Mutating a minibinder against CutM

The target is the CutM protein: MKAIDYRIERASDVAGAVEALQADPFAKPIAGGQSLGAMLNLRLAQPECVIDIVGLDALKGLRIESDEMVIGPLVTHARLEDGRYDDATGGMLAHVAAGIAYRAVRNSGTIGGSICHADPAADWIAATAALGATFDIQGPDGTRQVAARDFMTSAFETTLAEADVLTAIRVPALGDTARWSYRKFCRKTGEFALAIVSGVVDGQTGIERLVFSALDGAPVVIERAGLFDELAEPDARQVLLDDDALSISGHRRALHAGLLADVIADIRGTA

The starting minibinder is: DDRYDYDLRLALRYFDYLRRRDPRLGRRLETEEGFRRFAEAVFSFRYPNYGYDDRFDDLVDRFLDDLRRR

In silico complex, binder last:
Amino acid sequence: MKAIDYRIERASDVAGAVEALQADPFAKPIAGGQSLGAMLNLRLAQPECVIDIVGLDALKGLRIESDEMVIGPLVTHARLEDGRYDDATGGMLAHVAAGIAYRAVRNSGTIGGSICHADPAADWIAATAALGATFDIQGPDGTRQVAARDFMTSAFETTLAEADVLTAIRVPALGDTARWSYRKFCRKTGEFALAIVSGVVDGQTGIERLVFSALDGAPVVIERAGLFDELAEPDARQVLLDDDALSISGHRRALHAGLLADVIADIRGTA
Amino acid sequence: DDRYDYDLRLALRYFDYLRRRDPRLGRRLETEEGFRRFAEAVFSFRYPNYGYDDRFDDLVDRFLDDLRRR
Repeated sequence: MKAIDYRIERASDVAGAVEALQADPFAKPIAGGQSLGAMLNLRLAQPECVIDIVGLDALKGLRIESDEMVIGPLVTHARLEDGRYDDATGGMLAHVAAGIAYRAVRNSGTIGGSICHADPAADWIAATAALGATFDIQGPDGTRQVAARDFMTSAFETTLAEADVLTAIRVPALGDTARWSYRKFCRKTGEFALAIVSGVVDGQTGIERLVFSALDGAPVVIERAGLFDELAEPDARQVLLDDDALSISGHRRALHAGLLADVIADIRGTA
Repeated sequence: DDRYDYDLRLALRYFDYLRRRDPRLGRRLETEEGFRRFAEAVFSFRYPNYGYDDRFDDLVDRFLDDLRRR
């Protein structure tokens, strides 16, 4: 693959980025450069123009508003890992971030880049679904919200149109007694997982949520009252793992089964 | 073996996705060099430790074989 010249246009605000992407169907957004999509666009597609959003401070916020954390899509994994912010997730954000790749990658990789790339094994796809997050999206016709559990429609496909920009990840604050677990299996540290299971229980809101990820497509989210008491029984776990929605078998089913047991133990407090 | 079948399925789905969404990229990818660079980028990104493992080359070769059959 040969290098080729391209233009970089810096957007001055989100509305300007949306207009630029709408006006040129071959223009590509770029934000920080550590995603597979950005690398492929620059090296393989050789676009004539890229729209740089990395300087938009409005997309770097990390704060609590009312009963939600509001996370800008340009917040880095390293910043989430470091925990120097008001956290409403009982430490789950820092835990998940610390398990992504290596620190050097976490210094420039962003939560928004991970979500928008939508690899089936992306940590933030799984974690935001488990946390019950919603995503703010700005497009040519205004803004909308999409639940994190509904955002990824297939491997590498999302509800984003070509001129849409993800502008916020909104995470409901967990209650003081909430419990969570996030477990994954990687062949080696720093690599994408072959299996991910995560769970969140919050007695103050009645939430009991379980997520299977690193599947062939979108995460599978199971949510109902009494879920984690039901799953204390091993037979109930097997019924769940055999659900056609997961579409897993063999080695990867065994990996998900082991992680599920670990998540149930974490949630139920095995000590 | 089946440890890498997941990686292969994801790479093929991403390749099909990119071809559908960007026909100019699809044309560039339809050369032997384009196929190989795509596979190397995807597998290196997902598995940065593959530089020490001959199985990386096997995975790339299996990917190329599958693409040639399509």

All structures and binding outcomes here are computed predictions, and none comes from an experiment.

1. How does the binder with L10F and Y14F fare against the starting design, our first template? It is predicted to fare worse. In the template's first helix, L10 rests on CutM's P120 and F156, while Y14 lies against CutM's L36, L40, H117 and F156. The variant has no reliable pose, and this round cannot separate the added bulk from the lost hydroxyl.

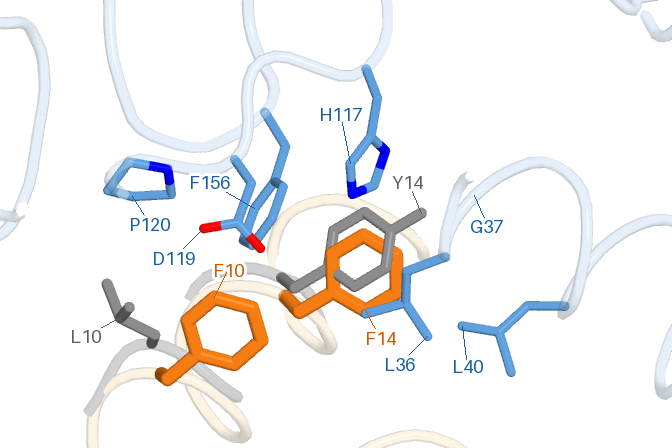
L10F and Y14F near CutM's L36, L40, H117, P120 and F156, with old side chains gray, new ones orange and target residues blue. Only one of the repeated predictions is pictured each time, with dashes for its possible hydrogen bonds; the text follows the consensus of the predictions, so the two can differ.

2. Is F45R an improvement on the template? No, it is predicted to be a large step backward. The binder's F45, in helix 3, sits against CutM's L36, M39 and F192. Arginine probably suits this oily patch poorly, and the model finds no convincing placement for the variant.

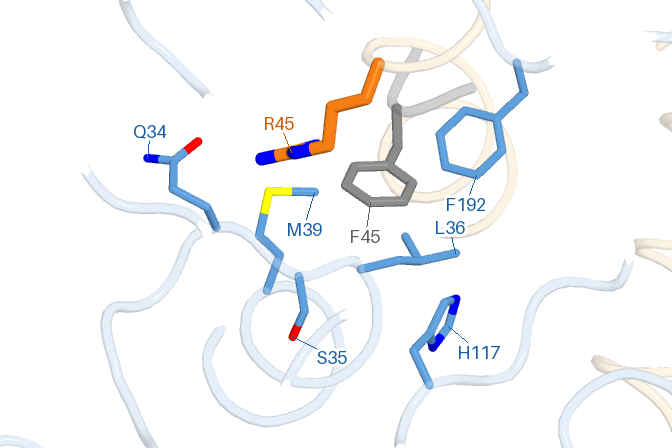
F45R, laid onto the template's pose, with CutM's L36, M39 and F192.

3. How does L10F alone change predicted affinity? It lowers it sharply, leaving no dependable pose. The space beside CutM's P120 and F156 seems to accommodate leucine but not a larger, rigid ring.

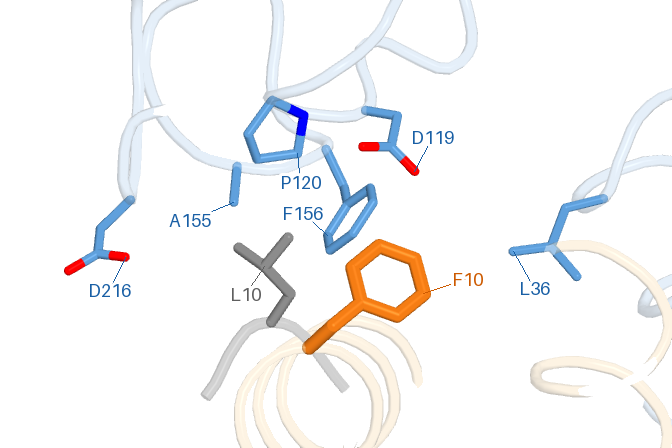
L10F with CutM's P120, A155 and F156.

4. How does the variant with Y6M and D7S compare with the template? It is predicted to fare far worse. In binder helix 1, Y6 hydrogen-bonds to the backbone of CutM's A214 and L215 and touches both, along with R252; binder D7 forms a salt bridge with CutM's R187. The mutations remove a ring and a charge together, and either loss could explain the uncertain pose.

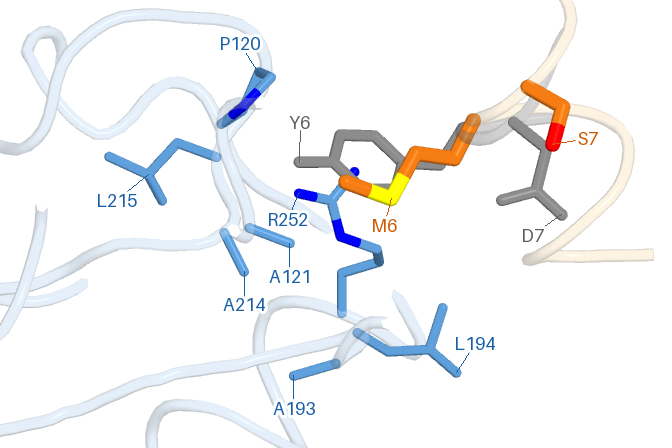
Y6M and D7S with CutM's L194, A214, L215 and R252.

5. Do Y6E and Y50F improve on the template? No, the prediction is much worse, with no trustworthy pose. The binder's loop residue Y50 only grazes CutM's E191, whereas Y6 is closely engaged. Losing the ring at position 6 is thus the likelier cause, though it is not isolated.

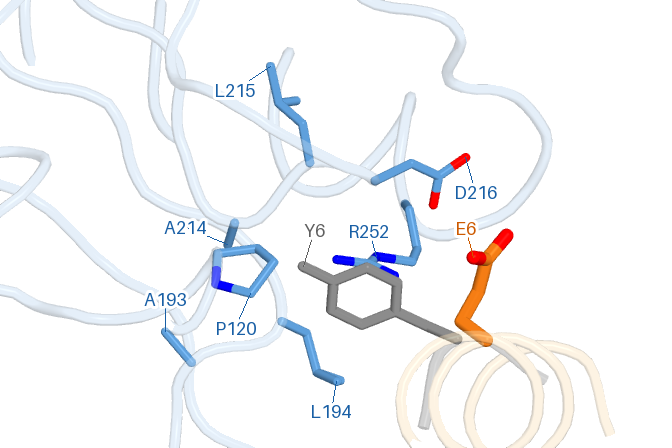
Y6E with CutM's A214, L215, D216 and R252.

6. What do R28Y and Y47K do to predicted affinity? They lower it. In binder helix 2, Y28 touches CutM's L44 but lacks the arginine's hydrogen bond to that residue's backbone. The binder's loop residue K47 adds a salt bridge to the tyrosine's contact with CutM's E191, yet brings positive charge near CutM's R187. Binder R3 and D7 lose their bonds to R187, which may offset the gain.

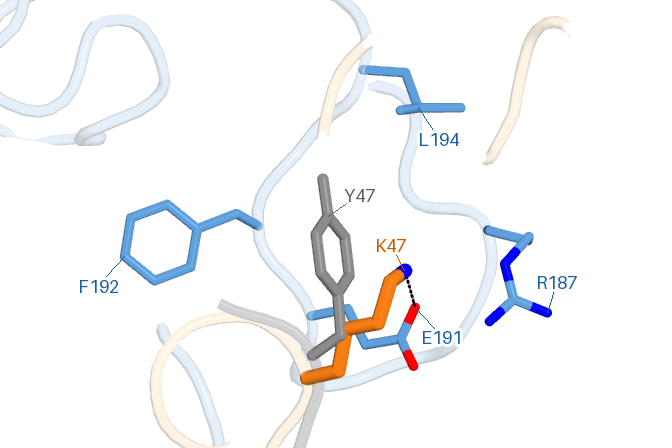
Y47K with CutM's R187, E191 and F192.

7. How does the binder fare with L18E and E33L? Far worse than the template, by prediction, and its placement is uncertain. Neither original residue, in helices 1 and 3, touches CutM consistently, so contacts do not explain this. A charge at position 18 might disturb the binder's own fold.

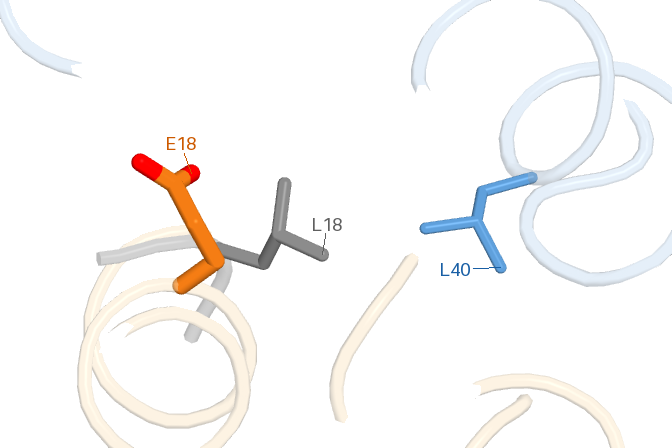
L18E, laid onto the template's pose, with CutM's L40.

8. Are Y14N and R37K an improvement? No, they are predicted to be a major setback, with no reliable pose. The binder's R37, in helix 3, only brushes CutM's L44, and lysine keeps its charge. Suspicion falls more on asparagine, which is small and polar for the surface formed by CutM's L36, L40, H117 and F156.

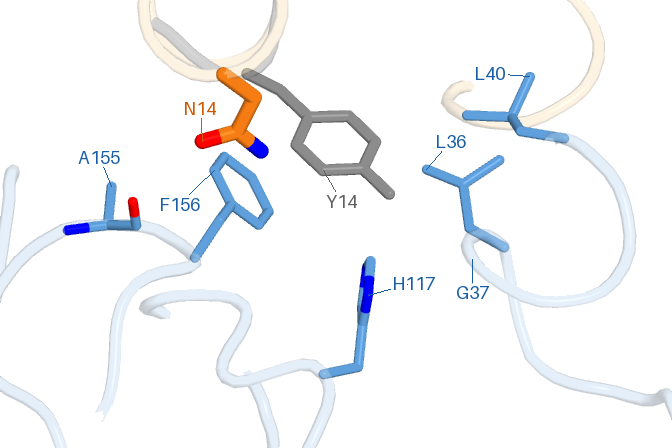
Y14N, laid onto the template's pose, with CutM's L36, L40, H117 and F156.

9. How does R24E change affinity? It is expected to lower it greatly, and the pose becomes uncertain. R24, in binder helix 2, leans on CutM's F26. Glutamate offers a shorter chain to that ring and may be repelled by CutM's nearby E48.

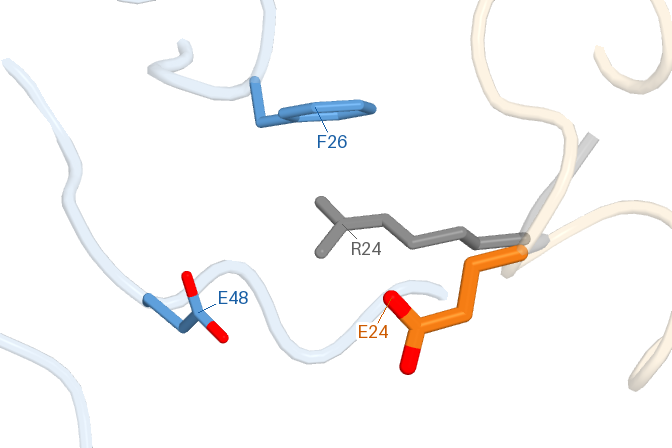
R24E, laid onto the template's pose, with CutM's F26 and E48.

10. How does the variant with Y6W and Y17V fare? It is predicted to fare better, and becomes the template. W6 gives up the tyrosine's backbone hydrogen bonds but still touches CutM's A214, L215 and R252, reaches L194 and hydrogen-bonds to D216. V17, also in helix 1, keeps the contacts with CutM's F156 and E157. The broader ring is a plausible source of the gain, although neither mutation is tried alone.

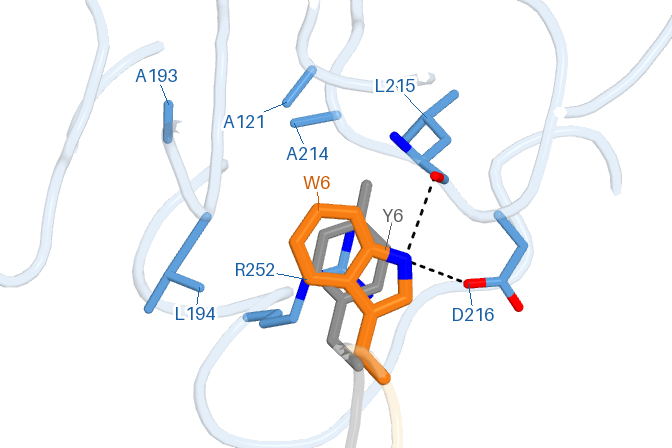
Y6W with CutM's L194, A214, L215, D216 and R252.

11. Is R28Y by itself an improvement on this template? No, it is a predicted step backward. Here the binder's R28 hydrogen-bonds to the backbone of CutM's A45 and lies against Q46, while tyrosine merely skims CutM's L44. Arginine's long, flexible hydrogen-bond donor appears better suited to reaching this backbone.

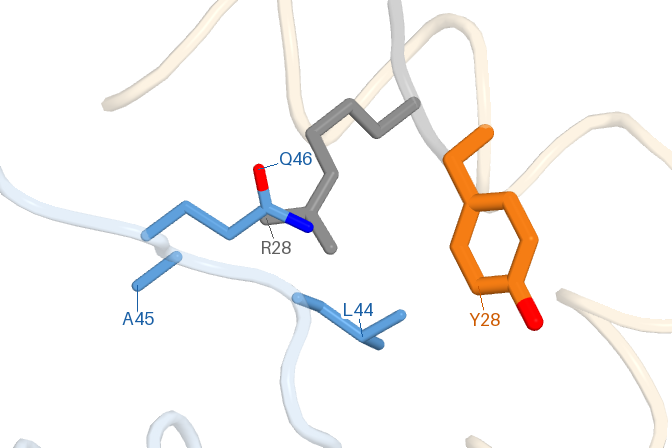
R28Y with CutM's L44, A45 and Q46.

12. What does F35Q do to predicted affinity? It raises it, and the mutation joins the template. Neither side chain at this helix 3 position has a lasting contact with CutM. Elsewhere, binder R24 comes against CutM's E48 and binder R37 against L44, so the benefit may be indirect, through a small adjustment of the helices.

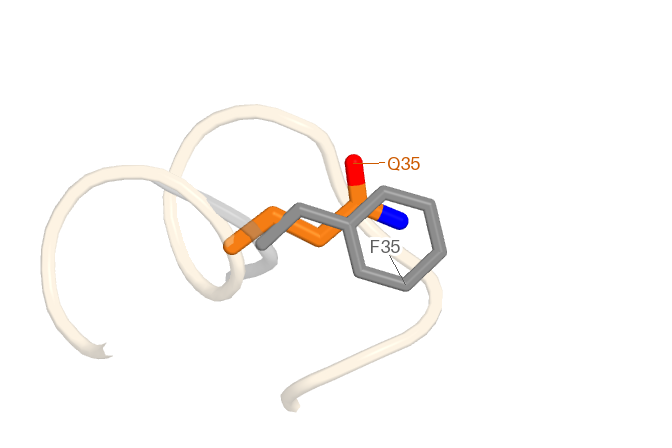
F35Q, with no target residue close enough to be drawn.

13. How does the variant with R28M and R37E compare? It is predicted to fare worse than the template. Both new side chains touch CutM's L44, but methionine cannot make the hydrogen bond that R28 donates to its backbone. Binder R24 also slips off CutM's E48, and binder F45 off M39. The result fits a preference for arginine at 28, though R37E may contribute.

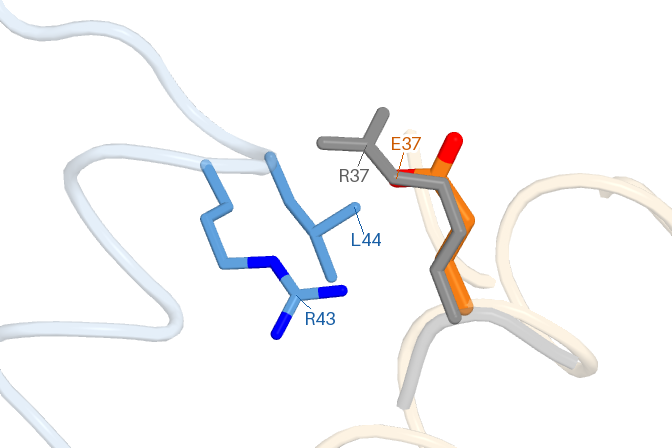
R37E with CutM's R43 and L44.

14. Do D7E and R21L improve on the template? No, they are predicted to be on par, and are not kept. E7 preserves the salt bridge with CutM's R187. At the end of binder helix 1, L21 gives up the arginine's salt bridge with CutM's E157 and scarcely reaches CutM's K28. Gains and losses elsewhere may balance: binder L18 meets CutM's M39, while binder Y14 leaves CutM's L36 and L40.

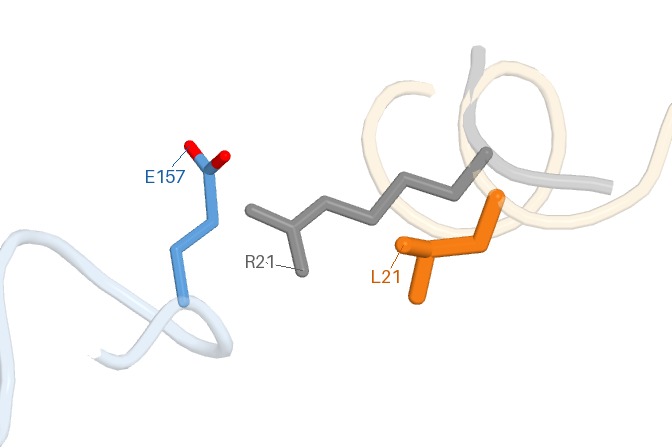
R21L with CutM's E157.

15. How do Y4F and Y52D change predicted affinity? They raise it, and both enter the template. In the binder's opening loop, F4 rests on CutM's R187 as the tyrosine did. Position 52, in a later loop, has no stable target contact before or after. The contacts do not account for the gain, and neither mutation can take sole credit.

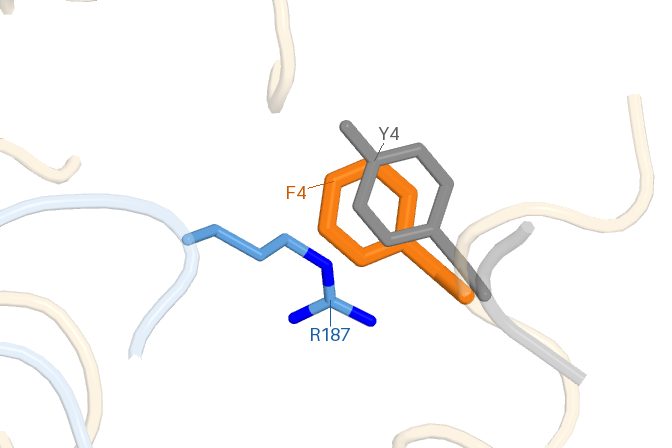
Y4F with CutM's R187.

16. How does the binder fare with Y14F and A41E? About equally, by prediction, so the template stays. F14 keeps the tyrosine's contacts with CutM's L36, L40, H117 and F156, suggesting that the ring matters more than the hydroxyl. In helix 3, E41 still touches CutM's L40 and adds a salt bridge with R43, but binder R46 loses its backbone hydrogen bond to CutM's F192.

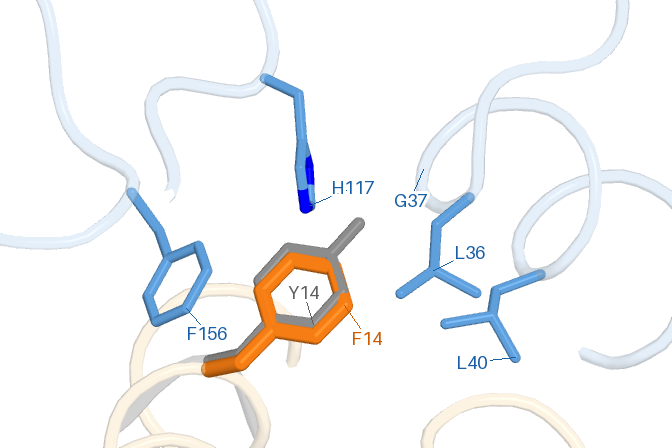
Y14F with CutM's L36, L40, H117 and F156.

17. Are F38L and Y47F an improvement? No, they are predicted to be a large step backward, and the binder shifts on the target. In helix 3, F38 rests on CutM's L40, whereas L38 meets L44. F47 loses the tyrosine's contact with CutM's E191, and binder R46 and P48 lose links to CutM's F192 and Y102. Either the smaller side chain or the missing hydroxyl could be responsible.

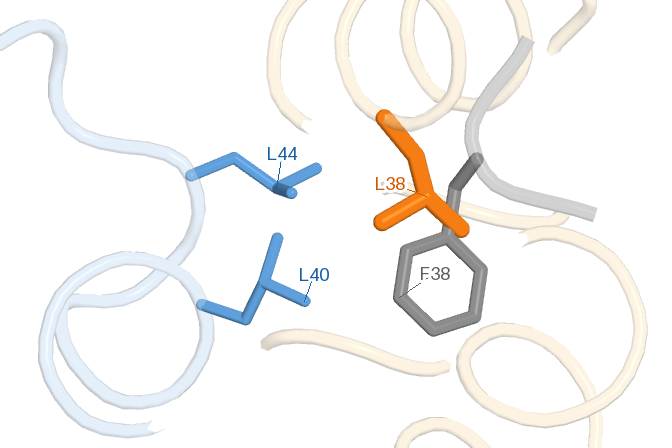
F38L with CutM's L40 and L44.

The best design comes from round 15 and carries Y4F, Y6W, Y17V, F35Q and Y52D. It is predicted to bind far better than the start, with a confidently modelled interface: DDRFDWDLRLALRYFDVLRRRDPRLGRRLETEEGQRRFAEAVFSFRYPNYGDDDRFDDLVDRFLDDLRRR

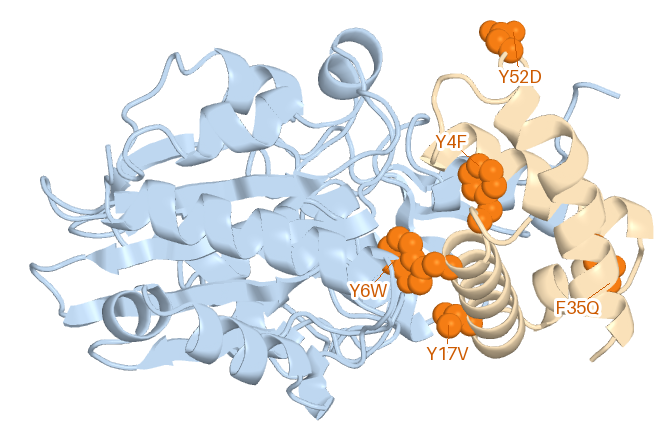
The final complex, with CutM pale blue, the binder pale orange and side chains that differ from the start as orange spheres.

What does CutM want from a binder? The predictions favor a nonpolar center: leucine at binder position 10 against CutM's P120 and F156, an aromatic ring at 14 against L36, L40, H117 and F156, and phenylalanine at 45 against L36 and F192. They also favor a large ring at 6, with tryptophan reaching CutM's L194 and D216 in the best design, though the evidence there comes from paired mutations.

Around this center, the predictions favor an acid at binder position 7 for CutM's R187, arginine at 24 for F26 and E48, and arginine at 28 for the backbone around L44. Binder F38 and Y47 are best kept, since changing them together is costly. Glutamine at 35 helps without steadily touching the target.

The predictions argue against a bulky ring at 10, arginine at 45, an acid at 24 and tyrosine at 28, and less directly against removing the rings at 6 and 14. An added salt bridge is not enough by itself to expect a gain: the variants that add one through K47 or E41 both lose bonds elsewhere, and neither improves predicted binding.